The target is a coil containing protein from Caudoviricetes.

Target sequence: MSKWFATISCGNGMTKWELIEEPDYDSAEKWAREDCIDFASSYGYYQDLDHFGDYDQLYREDSWCDGEEDYMDIAELDYFVVEYDPEEHDGYL

Starting antibody Fv (heavy chain H: and light chain L:, each numbered sequentially; target residues carry no prefix): VH: EVQLVESGGGLVQPGGSLRLSCVASGFTFSRNSMNWVRQAPGKGLEWLSYILPDGDTTYYADSVKGRFTISRDNAKNSMYLQMNSLRAEDTAVYYCVRRGSYVYLDGDVYLDDSWGQGTLVTVSS VL: DIVMTQSPLSLPVTPGEPASISCRSSQSLTVGSDSFLDWYLQKPGQSPQLLIYLASNRFSGVPDRFSGSGSGTDFTLKISRVEAEDVGVYYCMQPRRGRTFGQGTRLEIK

In silico complex, binder last:
Amino acid sequence: MSKWFATISCGNGMTKWELIEEPDYDSAEKWAREDCIDFASSYGYYQDLDHFGDYDQLYREDSWCDGEEDYMDIAELDYFVVEYDPEEHDGYL
Amino acid sequence: EVQLVESGGGLVQPGGSLRLSCVASGFTFSRNSMNWVRQAPGKGLEWLSYILPDGDTTYYADSVKGRFTISRDNAKNSMYLQMNSLRAEDTAVYYCVRRGSYVYLDGDVYLDDSWGQGTLVTVSS
Amino acid sequence: DIVMTQSPLSLPVTPGEPASISCRSSQSLTVGSDSFLDWYLQKPGQSPQLLIYLASNRFSGVPDRFSGSGSGTDFTLKISRVEAEDVGVYYCMQPRRGRTFGQGTRLEIK
């Protein structure tokens, strides 16, 4: 198991940071992607592959837009991981 | 409501040991860094230790390194401080502190910060 | 080890007047656009409470009369109009490398 520092963003100014314990980069990146989707869902964003077909985009209906039917606000998944460095990363944790 | 309840403080002799506990509620304990901070009578604050959500990544102030051990049990929403080889200078109120990660939302940044009431440890003959 | 130095250490203030507390770090607290500097207040007989984080962001419930500024190694907490409830000890704290407090500034009503 190695330790990774994840930046978890879905665009539009939604960003957090997580410490991840995973055996390799690919596993850590997969974890970060799944957590990014979950993070965004807490704010009403969801995947809709049947509707839009873009694996890395999330959608939210913008309910404050009076007079616009089916308006969707789009967020991009924007996550990445690096090897954990306490000197660089503990301030965020 | 976020609550942090420390326990385990008391009177102990120099060279003795004591284990402090902190039971947390009202937030996702397993996703938050947990911390111990102390304050000697009439003195300032000292950040002693923290433990990250993984339960394995820790930091200790030089004043306690090698003598104190922080741990957590995410299933019990609890954090602990094992204090060994206690000295008179370890006499203080010990605070359990929650400090969440920063979260940016719509250009604003948020941080969760919660403190318990503290538990008194007195190291004296 | 990042050393945090506050001034003044004692700050008597007339109610309604402004107050300013300085904090200097021995190393830069700035990473990119983020300055890792927090301000805490400990009122008499209470646990410390967070006032400001990331140099300038007010914590939930903190009145508008509190503001933080600065970057790099020099930071300032300002109170635009001091009220009686503001009495206590103010600490700066850096969480960038380890976590260390300044020595505290005691604010008193004169």

All structures and outcomes here are computed predictions, untested by experiment.

## Step 1: CDR-H1 and CDR-H2

The changes are H:S33->R + H:L52->V + H:D56->S. H:S33 grazes L93, H:L52 rests on L19 and L93, and H:D56 forms a salt bridge with K3 near the like-charged E21. The variant is expected to be a weaker binder than the starting design, which remains the current lead. No reliable pose emerges. Lost charge pairing, reduced packing or crowding by arginine could each contribute.

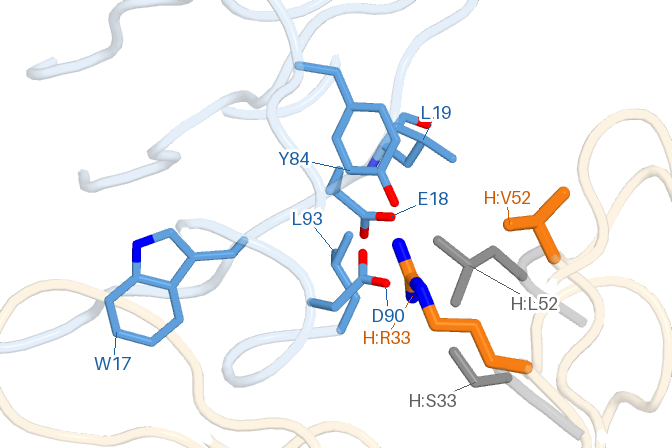
H:S33->R and H:L52->V laid onto the earlier pose near W17, L19 and L93, with old side chains gray, new ones orange and target residues blue. Dashes in these pictures mark polar contacts in a single prediction; a bond that most other predictions lack is treated as absent in the text.

## Step 2: CDR-H3

H:S101->G removes a side chain that hydrogen-bonds to the backbone of W17. This design is expected to be a stronger binder and becomes the current lead. The glycine only brushes Y92, so contacts do not explain the gain. Its backbone freedom may help the loop settle.

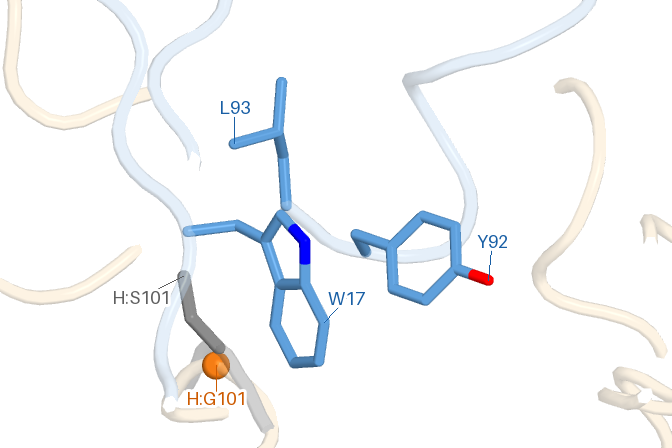
H:S101->G beside W17, Y92 and L93.

## Step 3: CDR-H3, CDR-L1 and CDR-L3

This step combines H:Y104->D + L:L29->R + L:R99->H. H:Y104 lies against W17 and shares a backbone hydrogen bond with T15, L:L29 has no stable contact, and L:R99 hydrogen-bonds to the L93 backbone. A much weaker binder is expected, and the changes are dropped. The model cannot place the antibody with confidence. Trading an aromatic ring for a charge beside W17 is one plausible cause.

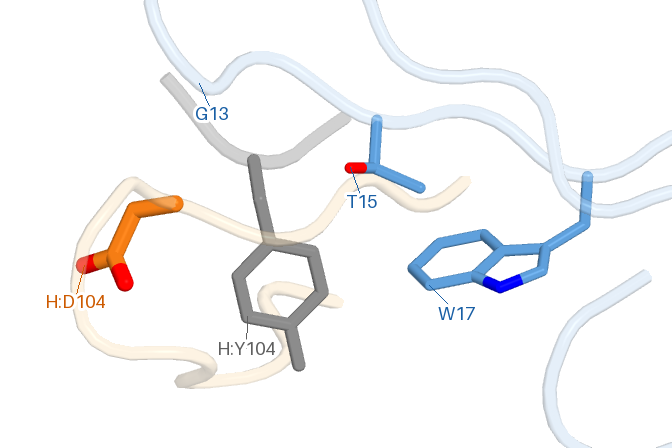
H:Y104->D with G13, T15 and W17.

## Step 4: CDR-H3

H:Y102->L replaces a ring that sits against W17 and Y92. Predicted binding is about the same, so the tyrosine stays. Leucine touches both residues and makes a backbone hydrogen bond with Y92, suggesting that a nonaromatic hydrophobic group can also fill this space.

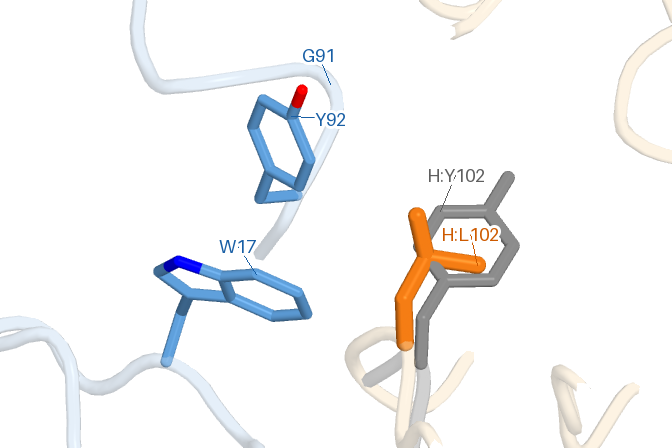
H:Y102->L next to W17, G91 and Y92.

## Step 5: CDR-L3

L:R99->K alters the residue that hydrogen-bonds to the L93 backbone. The variant is expected to bind about as well as the current lead and is not adopted. Lysine makes no lasting target contact, so that hydrogen bond seems to contribute little.

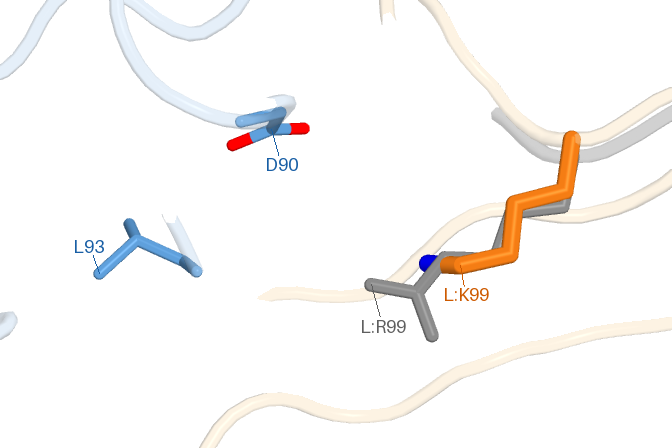
L:R99->K near D90 and L93.

## Step 6: CDR-H3

H:Y104->P changes the residue that pairs with the T15 backbone and leans on W17. The result is expected to be a weaker binder and is set aside. Proline just reaches N12, and the pose shifts, separating H:Y102 from Y92, H:V103 from F39 and H:L105 from M14. Proline has neither a backbone NH nor an aromatic ring, so it probably cannot hold the loop along the target strand.

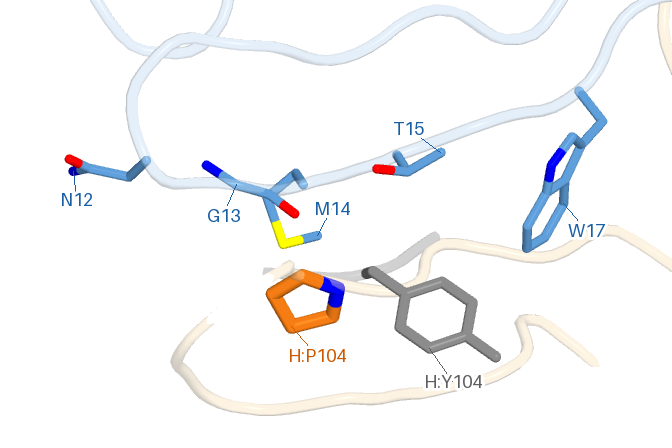
H:Y104->P with N12, G13, M14, T15 and W17.

## Step 7: CDR-H2, CDR-H3 and CDR-L1

The changes are H:Y50->H + H:L105->F + L:F36->I. H:Y50 hydrogen-bonds to D90, H:L105 nestles against M14 and Y43, and L:F36 covers G91 and Y92. This combination is expected to be a far weaker binder, leaving the current lead in place. It yields no dependable pose. Three contacting side chains change shape at once, and their effects cannot be separated.

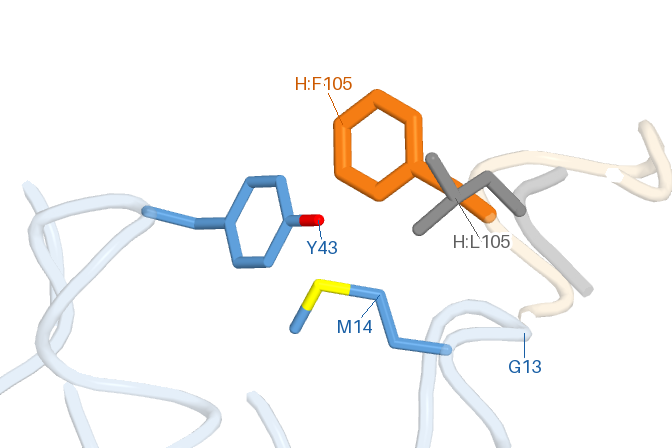
H:L105->F beside G13, M14 and Y43.

## Step 8: CDR-L1 and CDR-L3

In L:D34->L + L:R96->H, the aspartate being replaced hydrogen-bonds to Y92, and the arginine lightly touches E87, D90 and G91. A weaker binder is expected, and neither change is kept. L:L34 rests on Y92 without the hydrogen bond, L:H96 skims E87 and G91, and H:Y104 gains contact with T15. The cost may lie in the missing hydrogen bond or in less positive charge near an acidic patch.

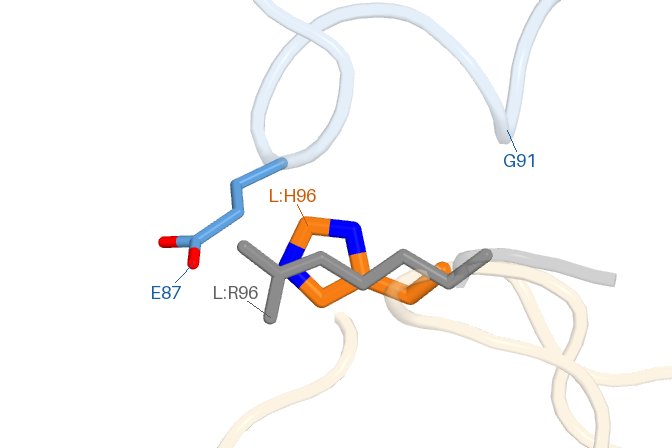
L:R96->H near E87 and G91.

## Step 9: CDR-H3 and CDR-L1

This step makes H:D106->R + L:F36->Y. H:D106 shares a backbone hydrogen bond with G13, while L:F36 lies on G91 and Y92. The pair is expected to make a much weaker binder and is discarded. No trustworthy pose is found. The arginine may fit poorly near G13, or the added hydroxyl may crowd the light-chain contact.

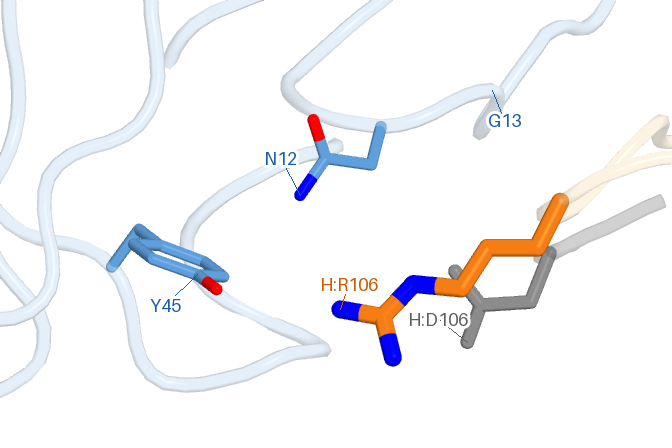
H:D106->R with N12, G13 and Y45.

## Step 10: CDR-H3

H:D106->F + H:G107->N changes the backbone partner of G13 and its neighbor, which has no stable target contact. The variant is expected to be a stronger binder, and both changes enter the current lead. H:F106 keeps the G13 bond and adds packing against N12, while H:N107 stays unengaged. The extra surface covered by the ring is the likelier source of the gain.

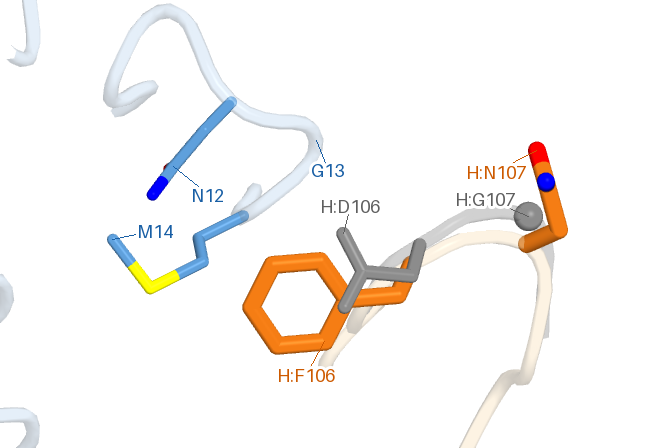
H:D106->F and H:G107->N beside N12, G13 and M14.

## Step 11: All three heavy-chain CDRs

The changes are H:S33->L + H:D54->F + H:N107->G. H:S33 grazes L93, H:D54 touches L19 close to the like-charged E21, and H:N107 makes no regular contact. A stronger binder is expected, and this design becomes the current lead, with glycine restored at H:107.

H:L33 now presses on L93, and H:F54 spreads across K3, L19, I20 and E21. H:R31 gains contact with W31 and H:Y102 with W17, while H:L52 trades L93 for Y84 and H:T57 lets go of K3 and L19. Added hydrophobic packing and relief of charge repulsion probably both help, though no change is tested alone.

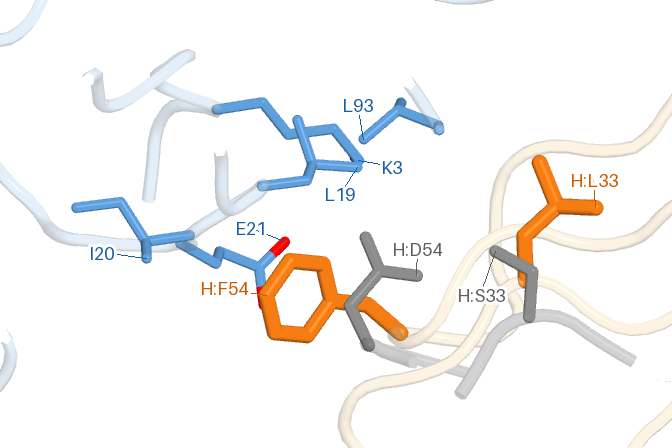
H:D54->F and H:S33->L with K3, L19, I20, E21 and L93.

## Step 12: CDR-H3 and CDR-L2

This step combines H:Y102->L + H:Y110->F + L:F59->A. Only H:Y102 contacts the target consistently, at W17 and Y92. The variant is expected to be a weaker binder and is not carried forward. H:L102 merely brushes T15 and K16, and H:F106 loses a contact with M14, although H:L52 gains K3, L:L54 gains Y92 and L:P95 gains G91. Since leucine was tolerated in step 4, the other two changes, still clear of the target, may disturb the support for the loop.

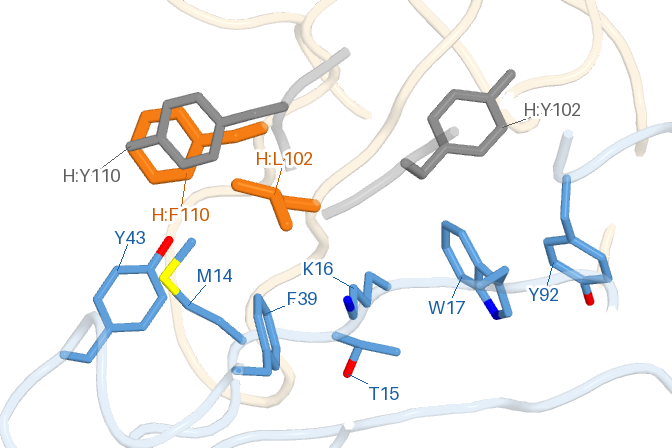
H:Y102->L and H:Y110->F with target residues including T15, K16, W17 and Y92.

## Step 13: CDR-H3

H:Y102->L + H:D108->E + H:D112->E replaces the ring against W17 and Y92 and lengthens two acidic side chains that lack stable target contacts. A far weaker binder is expected, so the current lead stands. The pose shifts, none of the new residues holds a contact, and H:L105 leaves M14. One of the aspartates may help shape the loop.

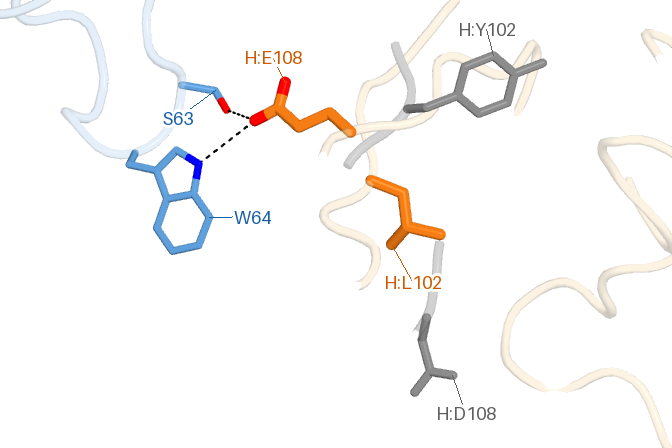
H:Y102->L and H:D108->E near S63 and W64, with the old binder laid onto the new pose.

## Step 14: CDR-H3

H:F106->D restores the starting residue where phenylalanine rests on N12 and M14 and bonds to the G13 backbone. The reversal is expected to give a weaker binder, and phenylalanine is retained. Aspartate makes no persistent contact, the pose moves, and H:L105 again loses M14. This single change supports crediting the ring in step 10, probably as an anchor for this end of the loop.

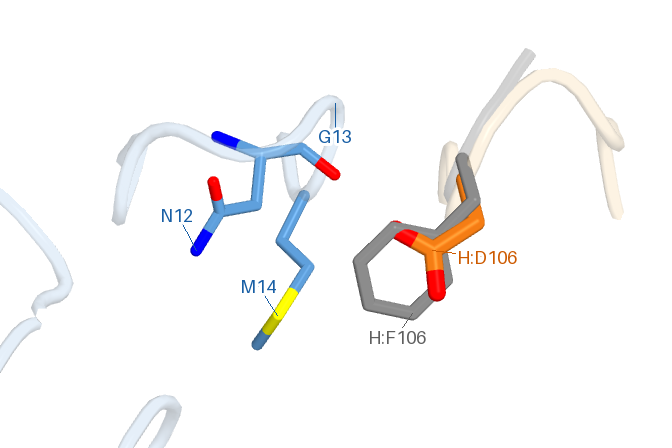
H:F106->D beside N12, G13 and M14.

## Step 15: CDR-H2 and CDR-H3

The changes are H:L52->Q + H:Y102->V + H:L105->Y. H:L52 touches L19 and Y84, H:Y102 touches W17 and Y92, and H:L105 lies on M14 and Y43 with a backbone bond to G13. This design is expected to be a weaker binder and is dropped.

All three new residues keep side-chain contact with the same partners, with H:Q52 hydrogen-bonding to Y84 and H:V102 adding a backbone bond to Y92. However, the pose shifts, H:Y105 lacks the G13 bond, and H:L33 loses L93. The new hydrogen bonds apparently do not offset a poorer overall fit.

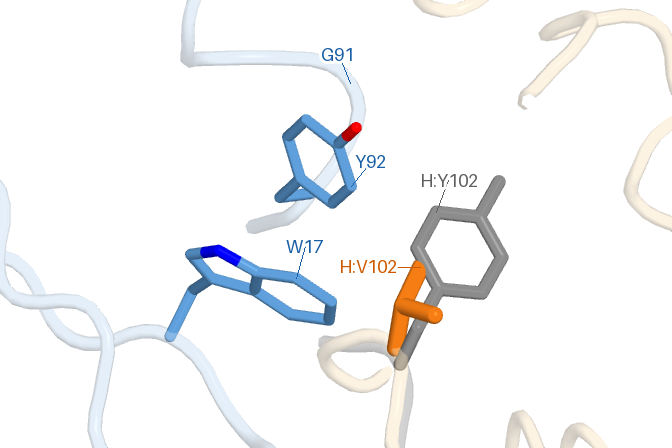
H:Y102->V with W17, G91 and Y92.

## Step 16: CDR-H3

H:Y102->L + H:D108->E again changes the ring against W17 and Y92, along with one noncontacting aspartate. Expected binding is essentially unchanged, and the current lead is kept. H:L102 touches both aromatic residues and bonds to the Y92 backbone, while H:E108 stays unengaged. Step 13 differs only by H:D112->E, which implicates that change in the large loss there, perhaps through the conformation of the loop base.

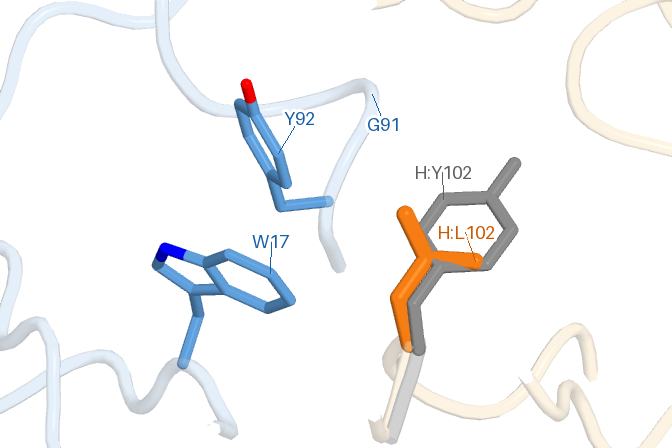
H:Y102->L beside W17, G91 and Y92.

## Step 17: CDR-H2 and CDR-H3

In H:Y50->L + H:Y104->W, the first tyrosine touches and hydrogen-bonds to D90, and the second lies on W17 and pairs with the T15 backbone. The variant is expected to be a much weaker binder and is not kept. It adopts a different pose, with H:L50 out of steady contact and H:W104 against Y43. Leucine cannot supply the D90 hydrogen bond, and tryptophan may be too bulky for the site beside W17.

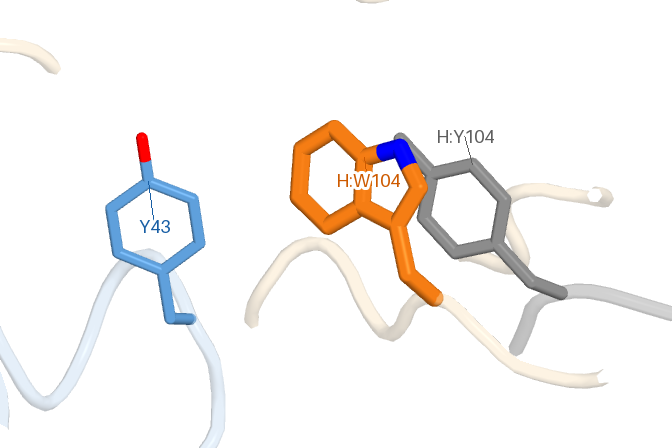
H:Y104->W near Y43, with the old binder laid onto the new pose.

## Step 18: CDR-H1

H:L33->M replaces the leucine resting on L93. Little change in binding is expected, and leucine stays. Methionine makes the same contact, suggesting that either medium-sized hydrophobic side chain suits this spot.

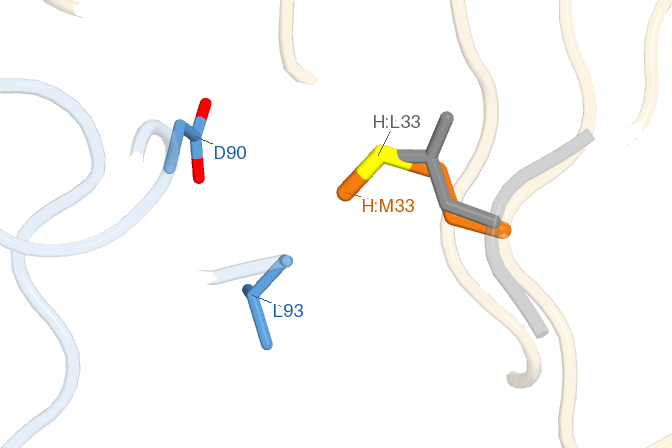
H:L33->M with D90 and L93.

## What the predictions favor

The best design is the one from step 11, which differs from the start by H:S33->L + H:D54->F + H:S101->G + H:D106->F. It is expected to be a far stronger binder than the starting design, with moderate confidence in the modelled interface.

Final sequence: VH: EVQLVESGGGLVQPGGSLRLSCVASGFTFSRNLMNWVRQAPGKGLEWLSYILPFGDTTYYADSVKGRFTISRDNAKNSMYLQMNSLRAEDTAVYYCVRRGGYVYLFGDVYLDDSWGQGTLVTVSS VL: DIVMTQSPLSLPVTPGEPASISCRSSQSLTVGSDSFLDWYLQKPGQSPQLLIYLASNRFSGVPDRFSGSGSGTDFTLKISRVEAEDVGVYYCMQPRRGRTFGQGTRLEIK

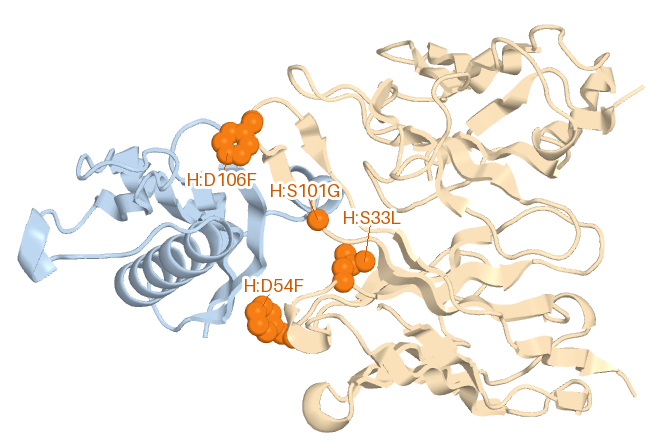
The final complex, with the target pale blue, the binder pale orange and side chains that differ from the start as orange spheres.

The predictions favor a CDR-H3 that runs along target residues N12 to W17, combining backbone hydrogen bonds with hydrophobic packing. They prefer glycine to serine at H:101 and phenylalanine to aspartate at H:106. H:102 accepts tyrosine or leucine against W17 and Y92. Between these positions, the best design keeps H:V103 on F39, H:Y104 on W17 and H:L105 on M14 and Y43.

Elsewhere, they favor leucine or methionine at H:33 against L93, alongside H:L52 on L19 and Y84 and H:F54 across L19 to E21. Polar contacts frame this packing: H:R31 with E18 and D35, H:D56 with K3, H:Y50 with D90, and L:D34 with Y92. L:F36 covers G91 and Y92, while the hydrogen bond from L:R99 appears dispensable.

The clearest things to avoid are proline at H:104, aspartate at H:106 and lengthening H:D112, even though it has no stable target contact. Replacing H:Y50 or L:F36, placing an aromatic ring at H:105, or putting aspartate or tryptophan at H:104 also accompanies weaker predicted binding, though only in combination with other changes.